Designing a minibinder against giant hemoglobin AIII chain

The target is the giant hemoglobin AIII chain from Bilateria.

Target sequence: YECGPLQRLKVKRQWAEAYGSGNDREEFGHFIWTHVFKDAPSARDLFKRVRGDNIHTPAFRAHATRVLGGLDMCIALLDDEGVLNTQLAHLASQHSSRGVSAAQYDVVEHSVMMGVEHEIGQNVFDKDAWQACLDVITGGIQGN

Starting binder sequence: MKALVREFRRLARRDPKLAREILEVLAEAKDQAEATRLLKRRFPDLDPRMLSVIAYRYAVARRYLGDETAVEHFVKYHIQ

In silico complex, binder last:
Amino acid sequence: YECGPLQRLKVKRQWAEAYGSGNDREEFGHFIWTHVFKDAPSARDLFKRVRGDNIHTPAFRAHATRVLGGLDMCIALLDDEGVLNTQLAHLASQHSSRGVSAAQYDVVEHSVMMGVEHEIGQNVFDKDAWQACLDVITGGIQGN
Amino acid sequence: MKALVREFRRLARRDPKLAREILEVLAEAKDQAEATRLLKRRFPDLDPRMLSVIAYRYAVARRYLGDETAVEHFVKYHIQ
């Protein structure tokens, strides 16, 4: 599967619906991080500074908000490769010291896709497009 | 889909007992198709599109979060 121009447009449209506005984002973030820690319980150790021990705390909810906002920015830039790559390099410099493995990024990607499917519907959700385009984004954040 | 979820939330605020009856059907049904069928049969006066969306969202939550967590998630974000 490929993150080409048509896939990028589809991901942008589906994200806009899934991400929503206001309180919709709280539910969306909660679903994603509940799944991250169900799928990879040891990942909680990487998020102690943001209270990964209790995802209902304001500290963790702020973290989840930042992650969704960062994804929103990258997805908005999918149709502008130069700006996207510049933003990904910036995010890579910010994340380089956090010790997050490729496998942990894969868990987060999978959980984001599950959250999107939950919000927009199984018949609409394009798994292959999402996988390909999230690989571009998370690969860039990892310095790849 | 978001509009129908908001419709359900408004219903849940107006009639919390009805919303919990709907959740009981969702939790007892073995899959999405059965949940949808039971909801439409038991609640013929409710918007069937809303009931289908709620059955879908519960089924996806159940699949990815597990039975108990799906109930807790539903209560937090659709009833409370």

Every structure and outcome here is a computed prediction, and none comes from a binding measurement.

What do Y64M, G66S and H73Y do to the starting design? Together they are expected to reduce affinity. Beforehand, binder Tyr64 and His73 both rest against target Phe31 and hydrogen-bond to nearby glutamates, while binder Gly66 grazes target Lys38. The mutant has no reliable bound structure, so its new contacts are unknown.

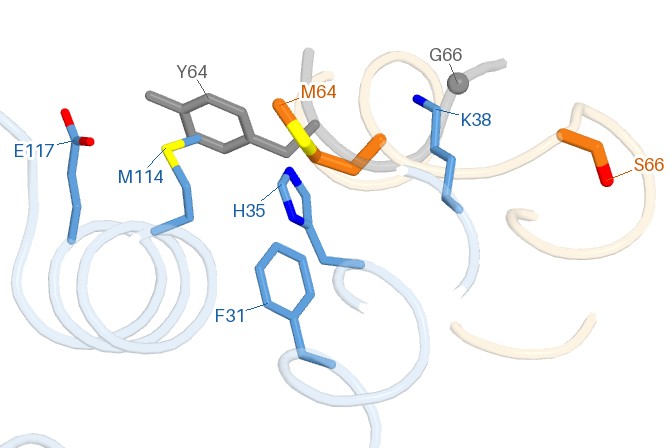
Y64M and G66S near target Phe31, His35, Lys38 and Glu117, with old side chains gray, new ones orange and target residues blue. In every panel, a dashed line is a polar contact in that particular model; the text follows the consensus of the predictions, so the two can differ.

How do K2E and V60I fare? The pair is predicted to diminish binding. Binder Lys2 originally forms a salt bridge with target Glu119, and binder Val60 touches target His118. Charge repulsion at position 2 is plausible, but the mutant cannot be placed with confidence.

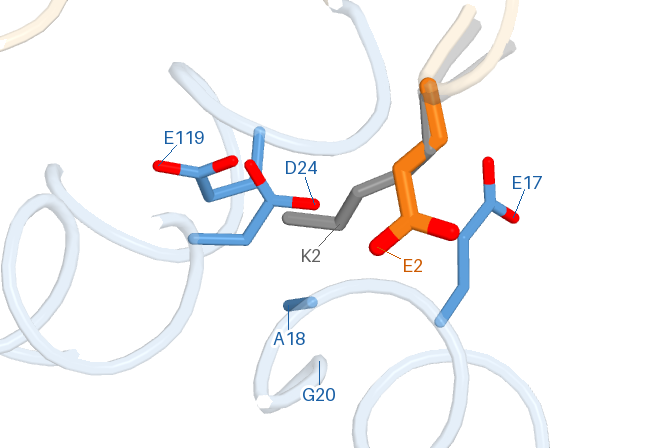
K2E beside target Glu17, Asp24 and Glu119.

What about R57S with Y77R? This mutant is predicted to bind more weakly. It gives up binder Arg57, which pairs with target Glu27 and Glu119, and binder Tyr77, which lies against target Glu26, Glu27 and His30. Losing the salt bridges may matter, though the new arrangement is uncertain.

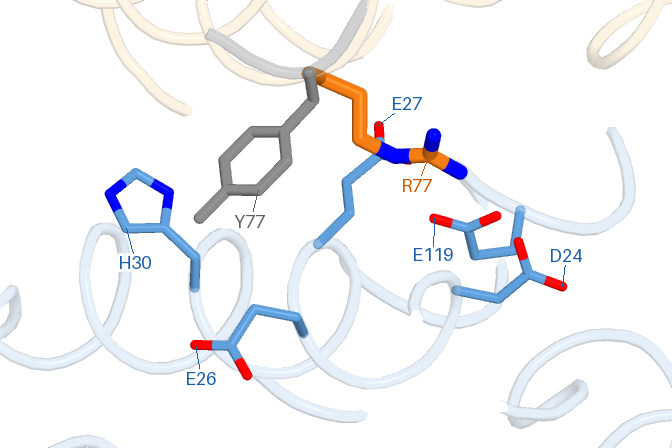
Y77R laid onto the earlier design's pose, near target Glu26, Glu27 and His30.

What happens with R57D and V60I? They are expected to reduce affinity. No dependable pose emerges, but an aspartate at binder position 57 would face two target glutamates and probably repel them. The effect of V60I cannot be separated out.

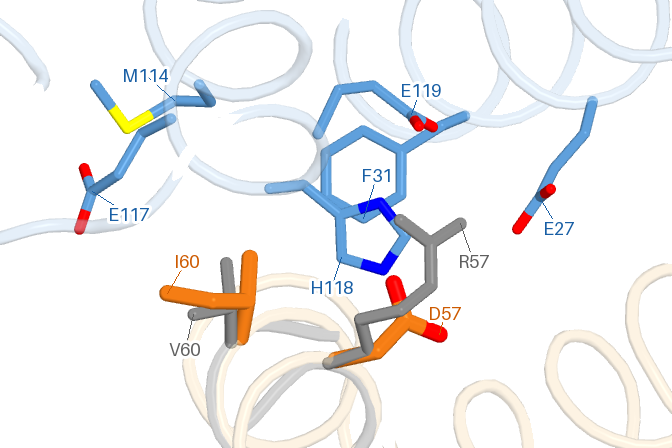
R57D and V60I laid onto the earlier pose, near target Glu27, His118 and Glu119.

What does V60H do alone? It is predicted to boost binding greatly, and the mutant becomes the running best. Where valine in the binder's fourth helix touches only target His118, histidine reaches target Phe31, Glu117 and His118 and hydrogen-bonds to the last two. A polar ring seems to suit this partly aromatic, partly charged spot, even though binder Tyr64 loses its bond to target Glu117.

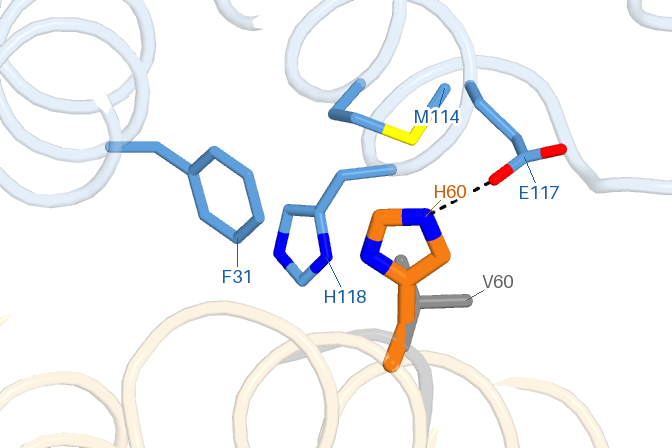
V60H among target Phe31, Met114, Glu117 and His118.

How does H60F compare? It is predicted to bind more weakly than the running best. Phenylalanine keeps the same neighbours and adds target Met114, but cannot hydrogen-bond to target Glu117 or His118. This suggests that histidine's nitrogens matter beyond the bulk of its ring.

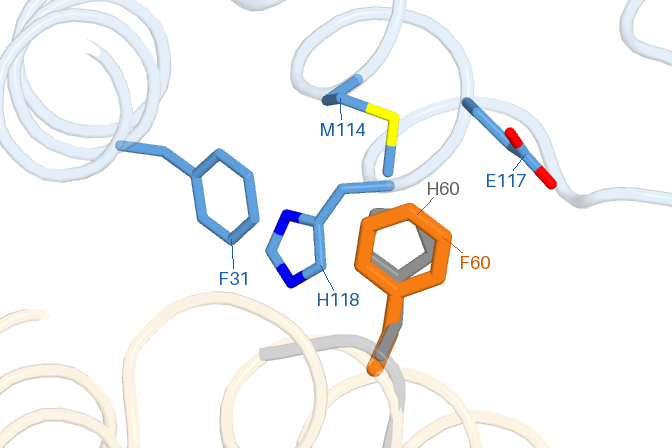
H60F among target Phe31, Met114, Glu117 and His118.

What follows from M1Y, R63Q and Y77Q? They are expected to reduce affinity sharply. In the running best, binder Met1 touches target Ile120, binder Arg63 only brushes target Gln122, and binder Tyr77 covers target Glu27 and His30. Without a trustworthy model of the mutant complex, the cause stays open.

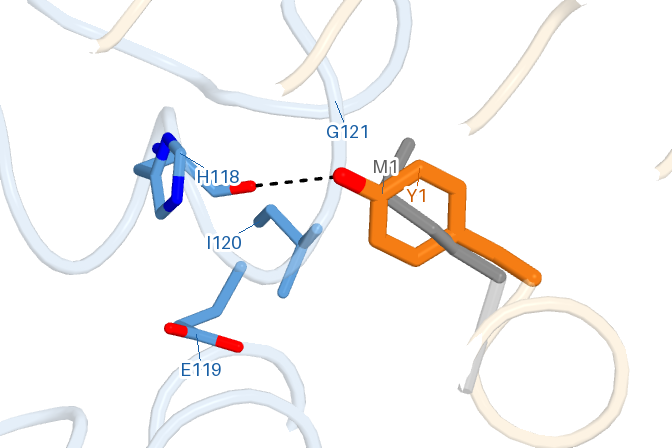
M1Y near target Glu119, Ile120 and Gly121.

What is the effect of Y56H? It is predicted to diminish binding. Tyr56, in the binder's fourth helix, lies across target His118, Gly121 and Gln122. Histidine still hydrogen-bonds to the target backbone but packs only against Gly121, so the smaller ring may cover this surface less well.

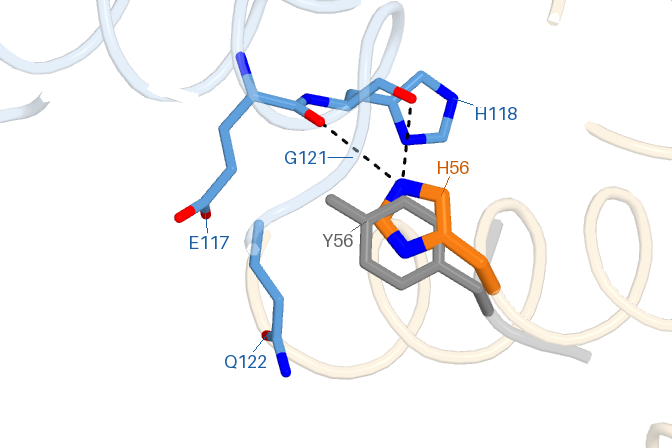
Y56H beside target Glu117, His118, Gly121 and Gln122.

How does the binder respond to R9E, A61Y and Y77R? It is predicted to bind far more weakly, with no convincing pose. Binder Glu9 cannot keep Arg9's salt bridge to target Glu27, and a tyrosine at binder position 61 might crowd target Phe31 and His118, which alanine only skims. The ring against target His30 also disappears.

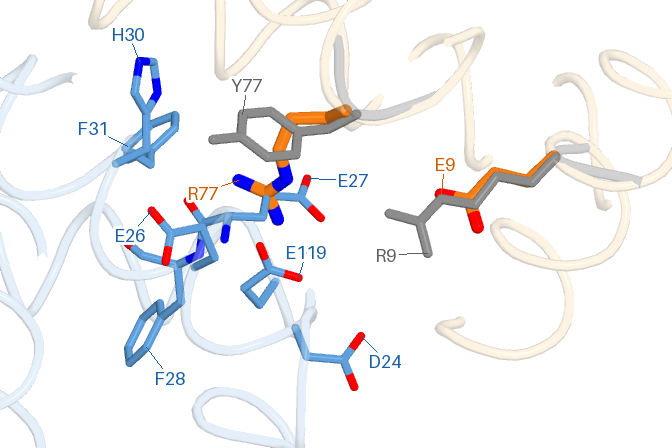
Y77R and R9E laid onto the earlier pose, near target Asp24, Glu27 and His30.

What do R57S, Y64H and G66Q bring? They are predicted to diminish binding severely. Serine cannot supply binder Arg57's salt bridges, and the other replacements alter binder residues near target His35, Met114 and Lys38. The mutant's placement is too uncertain to apportion the loss.

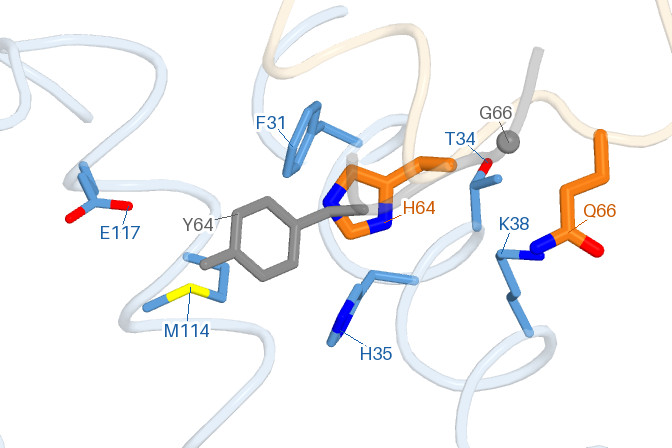
Y64H and G66Q laid onto the earlier pose, near target His35, Lys38 and Met114.

And Y64N by itself? It is expected to leave affinity about the same, and is not carried forward. Asparagine touches target His35 and Met114 just as tyrosine does, so binder position 64 appears not to need a large ring here.

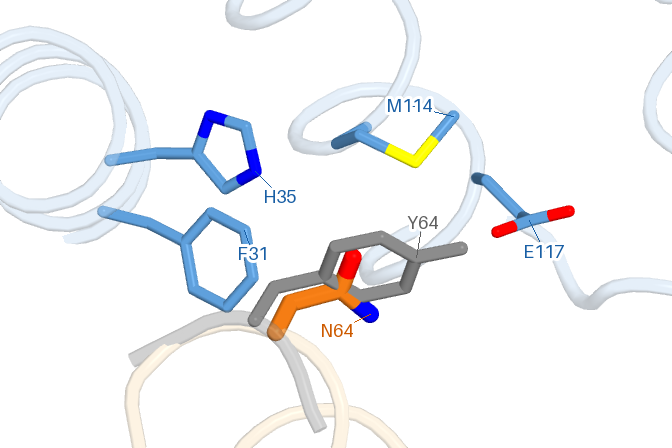
Y64N near target Phe31, His35, Met114 and Glu117.

Where do Y56L, R57Y and H73L lead? The mutant is predicted to bind much more weakly and has no well-defined pose. The binder loses its ring over target Gly121, its positive charge between target Glu27 and Glu119, and its histidine bonded to target His30. Any of these could contribute.

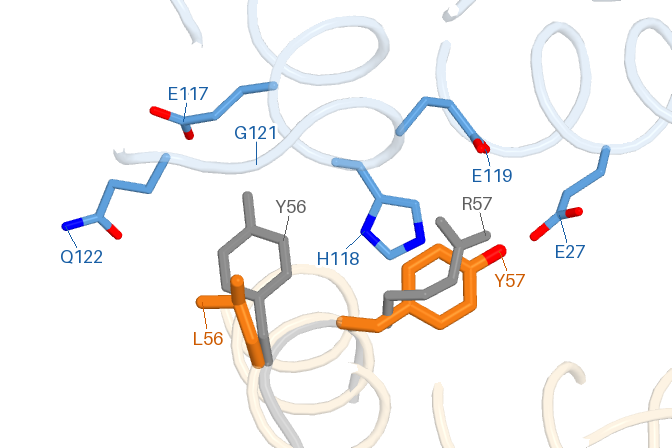
R57Y and Y56L laid onto the earlier pose, near target Glu27, Glu119 and Gly121.

What comes of T36V, H60F and Y77D? They are expected to reduce affinity greatly. Binder position 36 makes no lasting target contact either way, and binder Phe60 again lacks histidine's hydrogen bonds. Binder Asp77 bonds to target His30 but brings negative charge near target Glu27, which loses its salt bridge to binder Arg57. Since H60F alone costs less, the other replacements probably add to the damage.

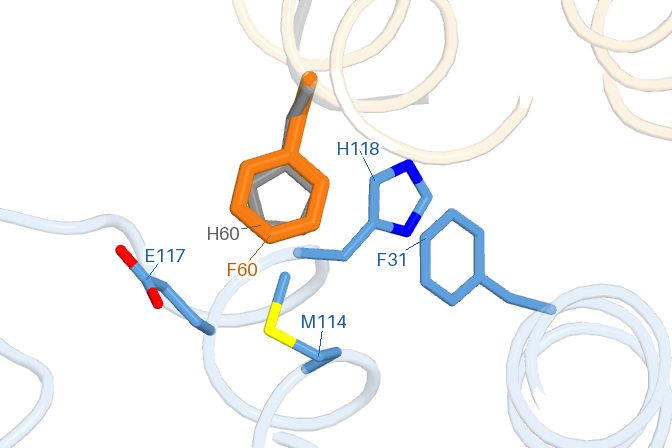
H60F with target Phe31, Met114, Glu117 and His118.

How do Y56F and R57K perform? They are expected to enhance affinity, and both enter the running best. Binder Phe56 keeps the packing against target His118, Gly121 and Gln122 without tyrosine's hydrogen bonds, suggesting the hydroxyl is dispensable. Binder Lys57 retains both salt bridges and adds a hydrogen bond to target His118. Neither replacement is tested alone, so the gain belongs to the pair.

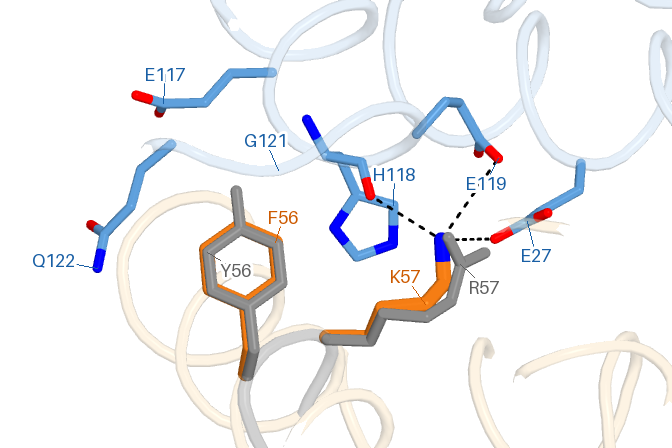
Y56F and R57K near target Glu27, His118, Glu119 and Gln122.

What about H60E, L65D and T69S? They are predicted to diminish binding drastically, leaving no reliable pose. Binder Glu60 would sit beside target Glu117, and binder Asp65 would put a charge where leucine meets target Phe31, Thr34 and His35. Repulsion and lost hydrophobic contact are likely reasons, since binder Thr69 hardly reaches the target.

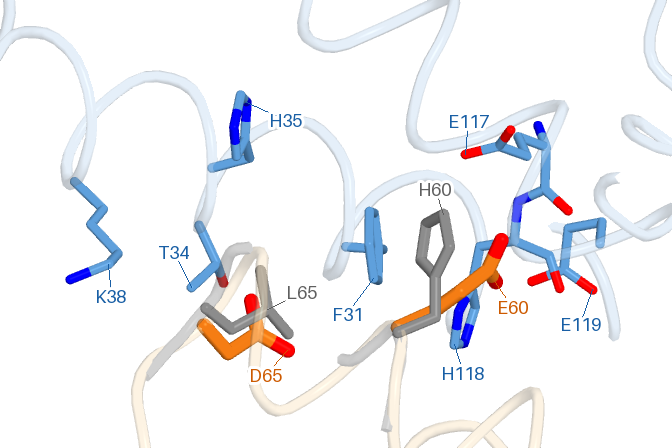
H60E and L65D laid onto the earlier pose, near target Phe31, Thr34, His35 and Glu117.

What happens with A61L, H73F and Y77H? This mutant is predicted to bind more tightly and becomes the running best. Binder Leu61 packs against target Phe31 and His118, which alanine scarcely reaches. In the binder's fifth helix, Phe73 keeps its predecessor's packing but loses the hydrogen bond to target His30, while binder His77 gains one to that residue. Fuller burial of target Phe31 may help, though no replacement can be credited alone.

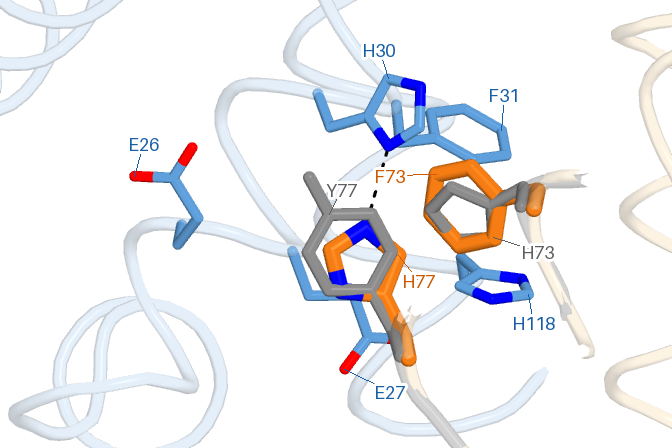
H73F and Y77H near target Glu26, Glu27, His30 and Phe31.

What do M1Q, L65V and H77N change? They are expected to reduce affinity. Binder Gln1 loses methionine's contacts with target Ile120 and Gly121, and binder Val65 keeps target Thr34 but misses Phe31 and His35. Binder Asn77 still bonds to target His30 but packs only against target Glu27. Thinner packing at all three sites may explain the result.

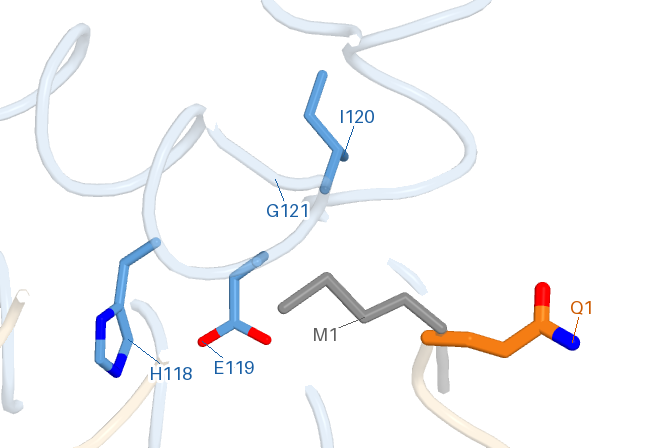
M1Q near target Glu119, Ile120 and Gly121.

How do K2G and F73L fare? The mutant is predicted to bind far more weakly, and its position on the target is unclear. Glycine removes binder Lys2's salt bridge to target Asp24 and its hydrogen bonds to the backbone of target Glu17 and Ala18. Leucine replaces a ring lying against target Glu27, His30 and Phe31. Either loss could be responsible.

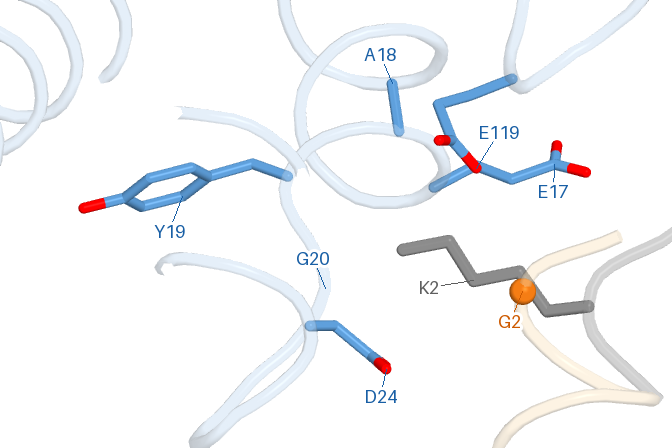
K2G near target Glu17, Ala18, Asp24 and Glu119.

Which design is best overall? It carries Y56F, R57K, V60H, A61L, H73F and Y77H, has a confidently modelled interface, and is predicted to bind far more tightly than the start.

Its sequence is: MKALVREFRRLARRDPKLAREILEVLAEAKDQAEATRLLKRRFPDLDPRMLSVIAFKYAHLRRYLGDETAVEFFVKHHIQ

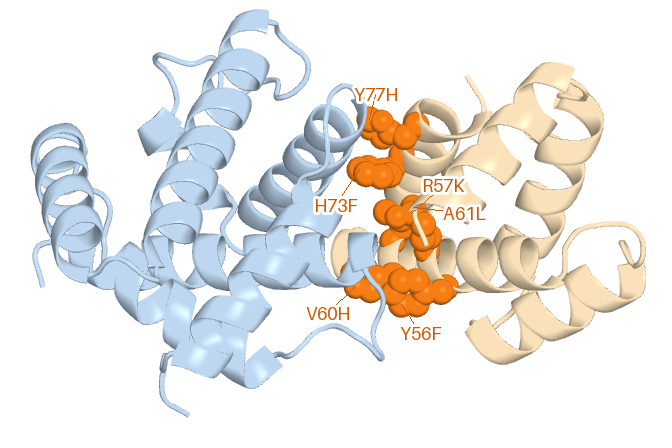
The final complex, with the target pale blue, the binder pale orange and side chains that differ from the start as orange spheres.

What does this target want from a binder? The predictions most clearly favor histidine at binder position 60, packed against target Phe31 and hydrogen-bonded to target Glu117 and His118. Mostly from combined replacements, they also favor positive charges at binder positions 2, 9 and 57, facing target Asp24, Glu27 and Glu119. The favored packing comes from the binder's Met1, Phe56, Leu61, Leu65 and Phe73, with His77 offering a ring that also hydrogen-bonds. Binder position 64 tolerates asparagine. The predictions argue against adding acidic residues along this already acidic surface, removing the hydrogen bonds at binder position 60, or shrinking the side chains at binder positions 56 and 65.